# A Nanobody against a Bacterial SET Domain Lysine Methyltransferase: Reading the Interface, Mutation by Mutation

The target is a SET domain-containing protein-lysine N-methyltransferase from bacteria.

Target sequence: MPKPKIFTESDFDVRPSTIKGAGQGLFAKTHIREEDTIGYYTGEVIDENAFHDPERPFSAYVLWVCRTHIIIGEGPKANYTRYINHSDEPNAFLVVSHRWKSARFEALCDIAPGEEIFFNYGEDYWE

Starting nanobody, the first reference (both chains numbered sequentially, not by an antibody scheme): QVQLQESGGGLVQPGGSLRLSCAASGSIRNAQAVGWYRQAPGKQREPVAISLGRGILEYAEPVKGRFTISRDNAQNKVYLQMNSLKPEDTAVYYCWLFKGFGSRPSWGQGTQVTVSS

In silico complex, binder last:
Amino acid sequence: MPKPKIFTESDFDVRPSTIKGAGQGLFAKTHIREEDTIGYYTGEVIDENAFHDPERPFSAYVLWVCRTHIIIGEGPKANYTRYINHSDEPNAFLVVSHRWKSARFEALCDIAPGEEIFFNYGEDYWE
Amino acid sequence: QVQLQESGGGLVQPGGSLRLSCAASGSIRNAQAVGWYRQAPGKQREPVAISLGRGILEYAEPVKGRFTISRDNAQNKVYLQMNSLKPEDTAVYYCWLFKGFGSRPSWGQGTQVTVSS
Repeated sequence: MPKPKIFTESDFDVRPSTIKGAGQGLFAKTHIREEDTIGYYTGEVIDENAFHDPERPFSAYVLWVCRTHIIIGEGPKANYTRYINHSDEPNAFLVVSHRWKSARFEALCDIAPGEEIFFNYGEDYWE
Repeated sequence: QVQLQESGGGLVQPGGSLRLSCAASGSIRNAQAVGWYRQAPGKQREPVAISLGRGILEYAEPVKGRFTISRDNAQNKVYLQMNSLKPEDTAVYYCWLFKGFGSRPSWGQGTQVTVSS
């Protein structure tokens, strides 16, 4: 059985997105095979009460996993996956696990070095 | 911005039932969360029931076993079936939707539910 590939930040470049106006994007530095785990979505974890706190600033990086586990994908606990931008033609997808209180990005297809990584914000998989 | 409109509120006696409906102006199929909040006079708005992906449902403790959230993705509607209503359930009920990345939550205008003799 093939060994799973474990990616780290050094396997990616953060630089201006190929999508005009999208700011920074995430680019592969190595081959990523279809179904490889690109990385886990991380950040500050808050509950629903904190999410609705009127003093809490807006974040575009919110992922609601469950009432006790809402991930804010920015700040010091976030990782390179926060730079994955939206596309209607994605090469990755987000898998959300309510049971394990986690979210990970997986490759939809082979991704070549130099390619930008995209997912569709509205097409999460749940397990 | 998805717009939400609630209906089905009203006056009901203790022990009665009501079904709230929320019509969304856009797709709810891929929203990270949809659900219901309520605000009683003099109190902060509080969660009631939230529907997540894969049919995962989360309820506030005071309503467990009495309220059921459901949704119809084809018609972009969210429902709250409220049974065994108590005076403590009196509140304005708000439909709520969170699309996810890059978005702010959307709120409906609210529908009054009054449980009284």

Everything below, structures and outcomes alike, is a computer model's prediction of binding, not a laboratory measurement.

## 1. Leu52Arg/Gly102Asp

What happens when the nanobody's Leu52, in CDR2, becomes arginine while Gly102, in CDR3, becomes aspartate?

Predicted affinity decreases sharply, and the reference stays as it is. In the reference, Leu52 packs against the target's Trp64 and Trp126, while Gly102 pairs backbone to backbone with the target's Ala60. The model cannot place the double mutant with confidence, so its new contacts cannot be read. A likely reason is that both mutations bring charge to places that had none, one of them facing two tryptophans, but the pair does not show which does more harm.

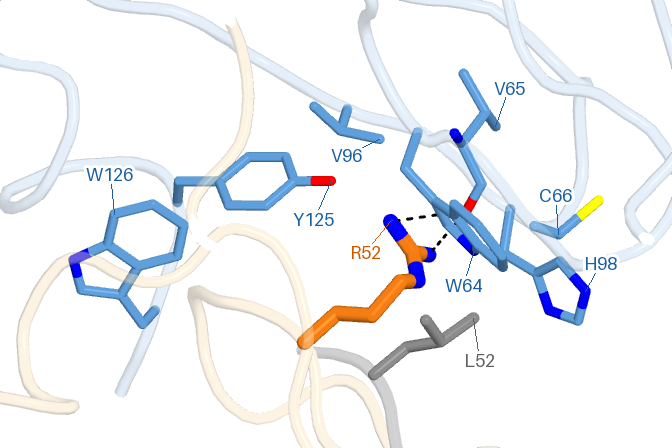
Close-up of Leu52Arg, with the old side chain in gray, the new one in orange and target residues, including Trp64, Cys66, His98 and Trp126, in blue. The close-ups each come from a single predicted structure, whose polar contacts are dashed; some don't hold up in repeat predictions, and the text doesn't count them.

## 2. Ile56Phe/Phe98Ile

Suppose a CDR2 isoleucine and a CDR3 phenylalanine trade identities: Ile56 becomes phenylalanine and Phe98 becomes isoleucine. Does the interface tolerate the exchange?

The exchange is predicted to destabilize the complex severely, and the reference is unchanged. Ile56 had packed on the target's His98 and Trp126, and Phe98 on its Phe51 and Val62. No trustworthy placement emerges for the new side chains. Both positions remain hydrophobic, so size and shape probably matter here as well as greasiness, though the two mutations cannot be separated.

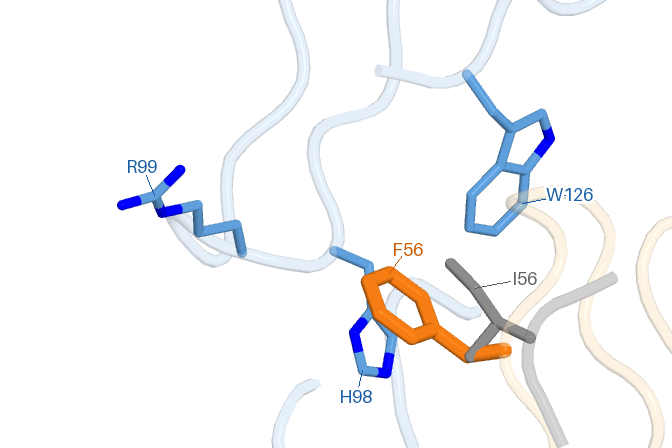
Close-up of Ile56Phe, laid onto the earlier design's pose, with the target's His98, Arg99 and Trp126.

## 3. Gly100Glu/Ser103Lys

How does the CDR3 loop respond when Gly100 becomes glutamate and Ser103 becomes lysine, adding one negative and one positive charge?

This design is predicted to bind worse, so it is not carried forward. Gly100 had only grazed the target's Val62, whereas Glu100 now packs on Tyr121. Residue 103 makes the same marginal contact with Phe58 as before. Elsewhere, the nanobody's Gln32 stops packing on the target's Leu63. One possible reading is that a bulky side chain at position 100 crowds its surroundings, so that a new contact does not amount to a gain.

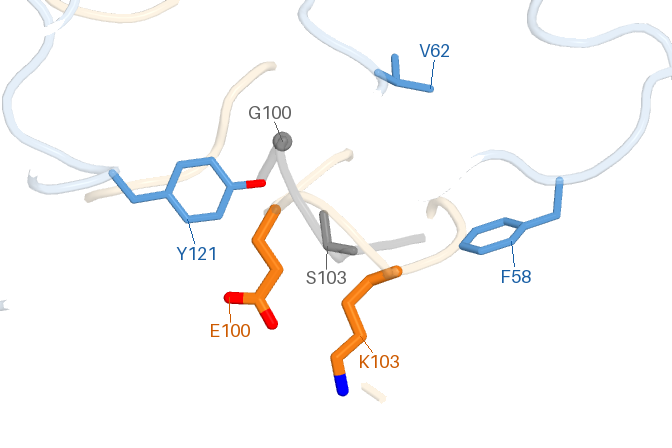
Close-up of Gly100Glu and Ser103Lys, with the target's Phe58, Val62 and Tyr121.

## 4. Phe101Tyr/Ser103Asp

Tyrosine is phenylalanine plus a hydroxyl group. Can it stand in for Phe101 in CDR3, with Ser103 changed to aspartate at the same time?

The combination is computed to be highly unfavorable, and the reference stands. Phe101 reaches into a largely hydrophobic and aromatic group on the target: Tyr41, Tyr61, Val62, Leu63, Leu94, Phe119 and Tyr121. Ser103 merely brushes Phe58. The mutant's pose is too uncertain to interpret. The added hydroxyl may be costly in such greasy surroundings, but the new charge at position 103 could also contribute.

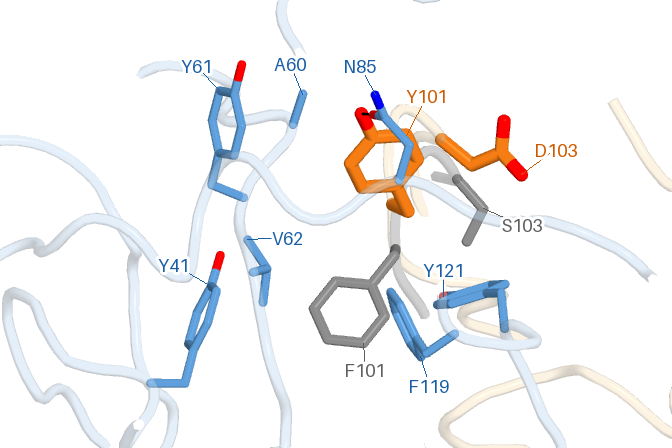
Close-up of Phe101Tyr and Ser103Asp, with target residues including Tyr41, Tyr61, Val62, Phe119 and Tyr121.

## 5. Leu52Val/Ile56Leu

Now CDR2 changes in a milder way, with Leu52 becoming valine and Ile56 becoming leucine. What do these small hydrophobic swaps do?

Predicted affinity increases, and Val52 and Leu56 become part of the reference. Val52 keeps the packing on the target's Trp64 but gives up Trp126. Leu56 keeps His98, also gives up Trp126, and gains Cys66. The nanobody's Arg54 loses its packing on Trp126 too. The listed contacts therefore do not explain the improvement; at most, they suggest that this patch accepts modest hydrophobic side chains of slightly different shape.

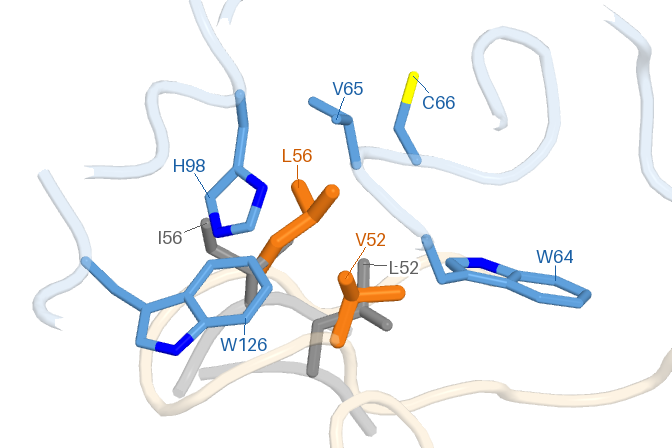
Close-up of Leu52Val and Ile56Leu, with the target's Trp64, Val65, Cys66, His98 and Trp126.

## 6. Arg54Glu/Leu57Thr

Does reversing a charge in CDR2, Arg54 to glutamate, matter when Leu57 also becomes threonine?

Predicted affinity is essentially unchanged, and the reference keeps Arg54 and Leu57. In the reference, Arg54 only skims the target's Trp126, and Glu54 does the same. Residue 57 has no steady contact with the target before or after. With so little at stake on either side, the flat result is unsurprising.

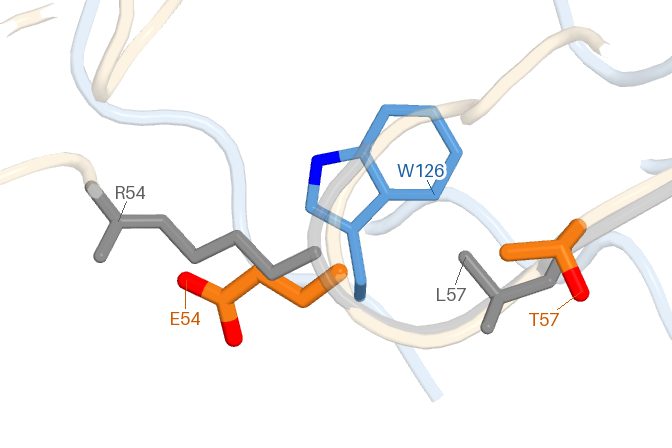
Close-up of Arg54Glu and Leu57Thr, with the target's Trp126.

## 7. Glu58Tyr/Gly100Phe

What if two aromatic rings are added, tyrosine in place of Glu58 in CDR2 and phenylalanine in place of Gly100 in CDR3?

The design is expected to reduce affinity greatly, and neither mutation is kept. Glu58 packs on the target's Cys66 and Arg67, and its side chain hydrogen-bonds to the backbone of Arg67. Gly100 lies lightly against Val62. The model offers no dependable pose for the replacements. Losing a negative charge beside a positively charged arginine is a plausible cause, yet the bulk added at position 100 may be equally to blame.

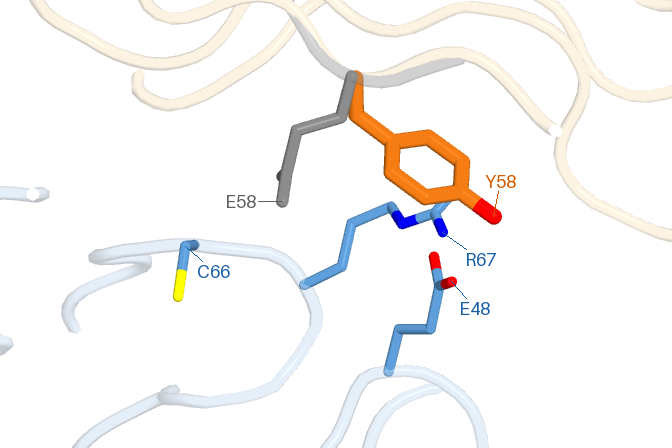
Close-up of Glu58Tyr, laid onto the earlier design's pose, with the target's Glu48, Cys66 and Arg67.

## 8. Gly100Leu/Gly102Arg

Two CDR3 glycines gain side chains: Gly100 becomes leucine and Gly102 becomes arginine. Do the extra atoms help?

They are predicted to make binding worse, and both glycines remain in the reference. Leu100 does find partners, packing on the target's Leu63, Phe119 and Tyr121. Arg102, however, loses the backbone pairing with Ala60 and only grazes Ser59 and Val62. Farther away, Glu58 gains a salt bridge with the target's Arg67 but loses its hydrogen bond to that residue's backbone, and Gln32 drops its bond to the backbone of Val62. The large side chain at 102 may be incompatible with the backbone pairing, a loss the new packing does not appear to repay.

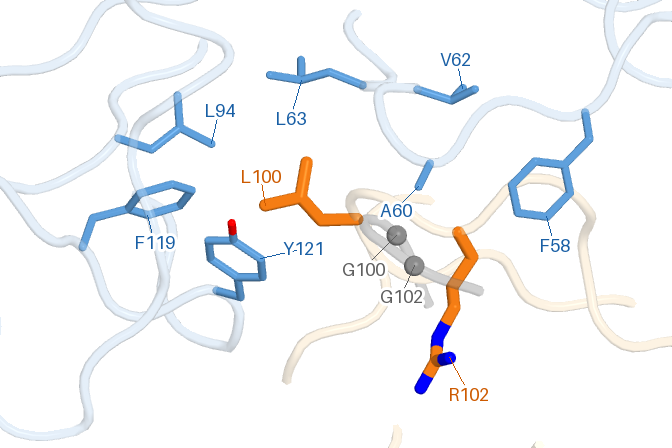
Close-up of Gly100Leu and Gly102Arg, with target residues including Phe58, Ala60, Val62, Leu63, Phe119 and Tyr121.

## 9. Val34Ala/Arg54Glu

Arg54Glu returns, this time beside Val34Ala in CDR1. Does the new partner change the result?

This pair is predicted to stabilize the complex, and Ala34 and Glu54 join the reference. Residue 34 makes no steady target contact in either form, while Glu54 now packs on Trp126 instead of skimming it. Nearby, the nanobody's Ile50 gains packing on Trp64, Tyr37 exchanges a hydrogen bond with His52 for packing on Glu48, and Pro47 leaves Glu48. Since Arg54Glu made no difference alongside Leu57Thr, the smaller Ala34 may contribute indirectly, but no design tests it alone.

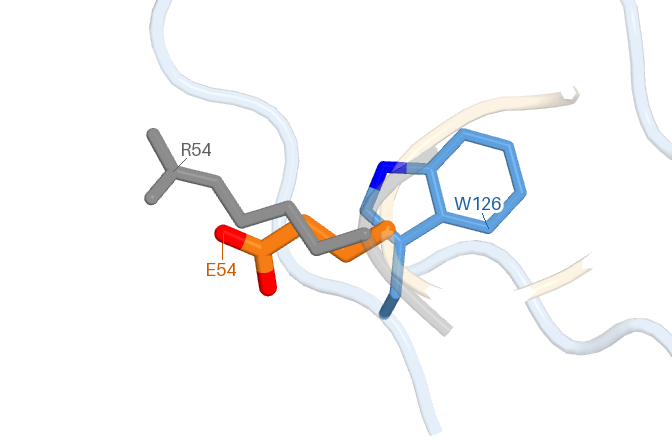
Close-up of Arg54Glu, with the target's Trp126.

## 10. Ala33Pro/Phe98Tyr

Can CDR1 accept proline at Ala33 while CDR3 accepts tyrosine at Phe98?

Together, these mutations are computed to be strongly unfavorable, so the reference does not move. Ala33 packs on the target's Trp64, and Phe98 packs on Phe51, Val62 and Trp64. The mutant pose cannot be trusted, which hides whatever replaces those contacts. Proline is bulkier than alanine and may fit poorly against Trp64, but this design alone cannot clear the tyrosine.

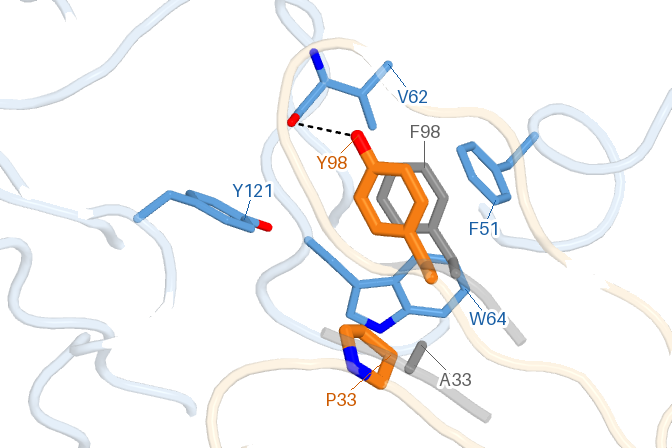
Close-up of Phe98Tyr and Ala33Pro, with the target's Phe51, Val62, Trp64 and Tyr121.

## 11. Leu56Val/Phe98Lys

What follows when Leu56 in CDR2 is trimmed to valine and Phe98 in CDR3 is replaced by lysine?

A large drop in affinity is predicted, and both original residues stay. Leu56 had packed on the target's Cys66 and His98, and Phe98 on Phe51, Val62 and Trp64. The model settles on no reliable arrangement for the mutant. Lysine's positive charge is probably a poor match for that hydrophobic, aromatic trio, although the shorter Val56 might also take a share.

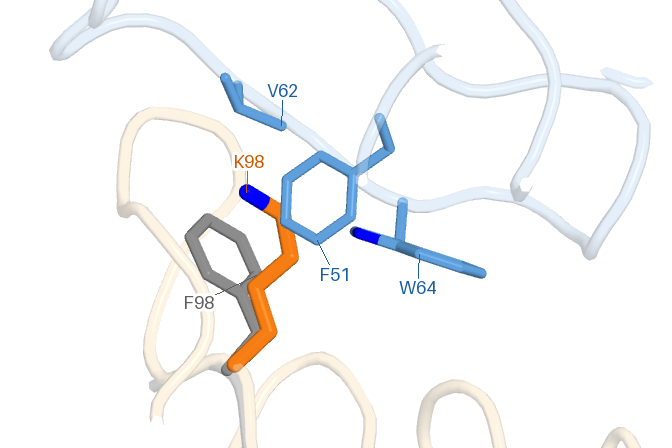
Close-up of Phe98Lys, laid onto the earlier design's pose, with the target's Phe51, Val62 and Trp64.

## 12. Phe98Tyr/Phe101Val

Phe98Tyr appears again, now with Phe101, also in CDR3, cut down to valine. How does the complex fare?

It is predicted to be strongly destabilized, and the reference is retained. Phe101 packs on the target's Tyr41, Tyr61, Val62, Leu63, Leu94, Phe119 and Tyr121, a broad surface for one side chain. Again, the predicted pose is too unsure to show what survives. Valine is hydrophobic but small and has no ring, so it probably cannot fill the same space; the contribution of Tyr98 remains unresolved here.

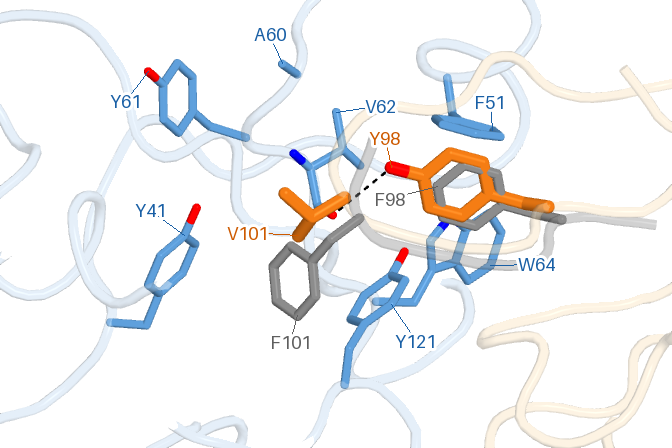
Close-up of Phe101Val and Phe98Tyr, with target residues including Tyr41, Phe51, Tyr61, Val62, Trp64 and Tyr121.

## 13. Asn30Gly/Phe98Tyr

What does Phe98Tyr do when its partner is Asn30Gly, in CDR1?

Affinity is predicted to stay about level, and the reference keeps Asn30 and Phe98. Asn30 had packed on the target's Gly122 and hydrogen-bonded to its backbone through its side chain; Gly30 scarcely reaches it. Tyr98 retains the packing on Phe51, Val62 and Trp64 and adds a hydrogen bond to the backbone of Val62. The nanobody's Tyr37 also trades a hydrogen bond with Glu48 for one with Asn49. Keeping an aromatic ring at position 98 may be why tyrosine is tolerated in this setting.

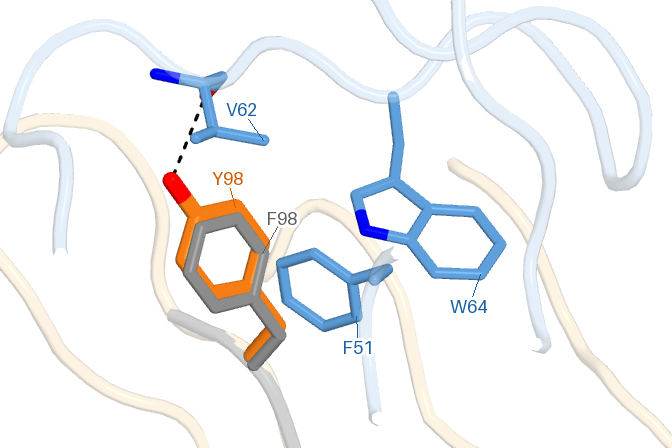
Close-up of Phe98Tyr, with the target's Phe51, Val62 and Trp64.

## 14. Asn30Gly/Pro105Ser

Asn30Gly is tried once more, with Pro105 in CDR3 becoming serine. Where does this combination lead?

It is expected to enhance affinity, and Gly30 and Ser105 enter the reference. On paper, direct contacts shrink: Gly30 has only a faint touch on Gly122, and Ser105 lightly meets Phe51 and His52 where Pro105 had packed on Phe51. Elsewhere, the nanobody's Tyr37 regains a hydrogen bond with His52 and Pro47 packs on Glu48 and Arg67, while Ile50 loses its packing on Trp64. These shifts do not clearly account for the gain. They do suggest that neither original side chain is essential.

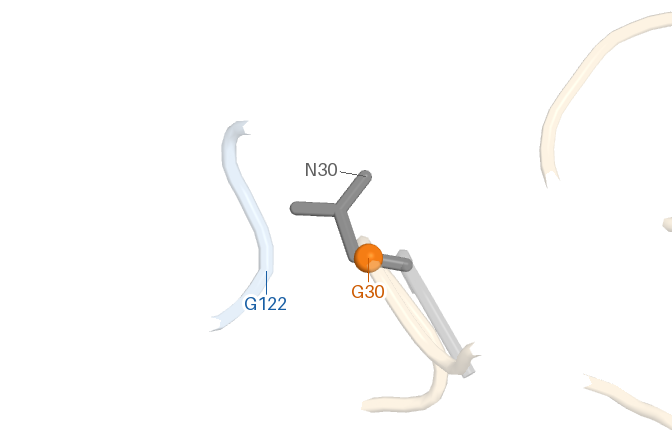
Close-up of Asn30Gly, with the target's Gly122.

## 15. Val52Phe/Gly53Val

Would larger hydrophobic residues in CDR2, phenylalanine at Val52 and valine at Gly53, suit the target better?

They are predicted to bind worse, and the reference holds. Val52 packs on the target's Trp64, Cys66 and Trp126; Phe52 keeps the first two but exchanges Trp126 for Arg67. Val53 gains a hydrogen bond from its own backbone to His98. Meanwhile, the nanobody's Ala33 loses Trp64 and its Trp96 loses Phe51. The added bulk may push these neighbors out of place, at a cost the new bond does not cover.

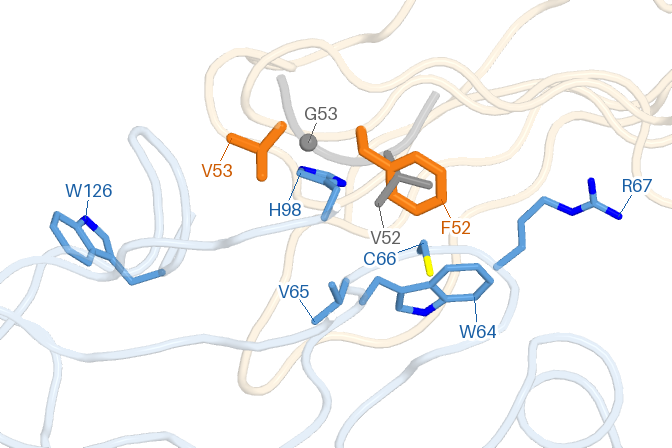
Close-up of Val52Phe and Gly53Val, with target residues including Trp64, Cys66, Arg67, His98 and Trp126.

## The best design

The best design is the one reached with Asn30Gly/Pro105Ser. It combines Asn30Gly, Val34Ala, Leu52Val, Arg54Glu, Ile56Leu and Pro105Ser, and its predicted affinity is far higher than that of the starting nanobody.

Final sequence: QVQLQESGGGLVQPGGSLRLSCAASGSIRGAQAAGWYRQAPGKQREPVAISVGEGLLEYAEPVKGRFTISRDNAQNKVYLQMNSLKPEDTAVYYCWLFKGFGSRSSWGQGTQVTVSS

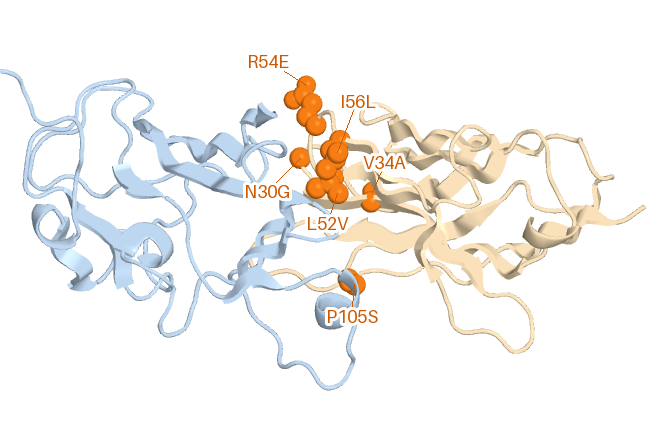
The whole final complex, with the target in pale blue, the nanobody in pale orange and the side chains that differ from the start shown as orange spheres.

## What this target wants from a binder

The predictions favor a hydrophobic, aromatic CDR3 anchor. Position 101 calls for phenylalanine: designs with tyrosine or valine there are predicted to fare far worse, though each carries a second mutation. Position 98 also favors an aromatic ring against Phe51, Val62 and Trp64. Tyrosine can be neutral there, while designs with isoleucine or lysine do badly in the predictions.

In CDR2, compact hydrophobic residues suit positions 52 and 56, with valine and leucine the best pair found. Arginine or phenylalanine at 52 appears in weaker designs, as does phenylalanine or valine at 56. An acid at 58 suits the target's Arg67, although its one replacement was tested alongside another change.

Glycine looks preferable at 100 and 102, where every design adding a side chain loses predicted affinity. At 102, it also preserves the backbone pairing with Ala60. Positions 30, 54 and 105 are more forgiving, and the current glycine, glutamate and serine all sit in improved designs.

What to avoid, then, is charge at positions 52 and 98, extra bulk in the tight spots, and the assumption that more contacts mean higher predicted affinity. Because mutations came in pairs, most of these lessons remain inferences about positions, not proof for single residues.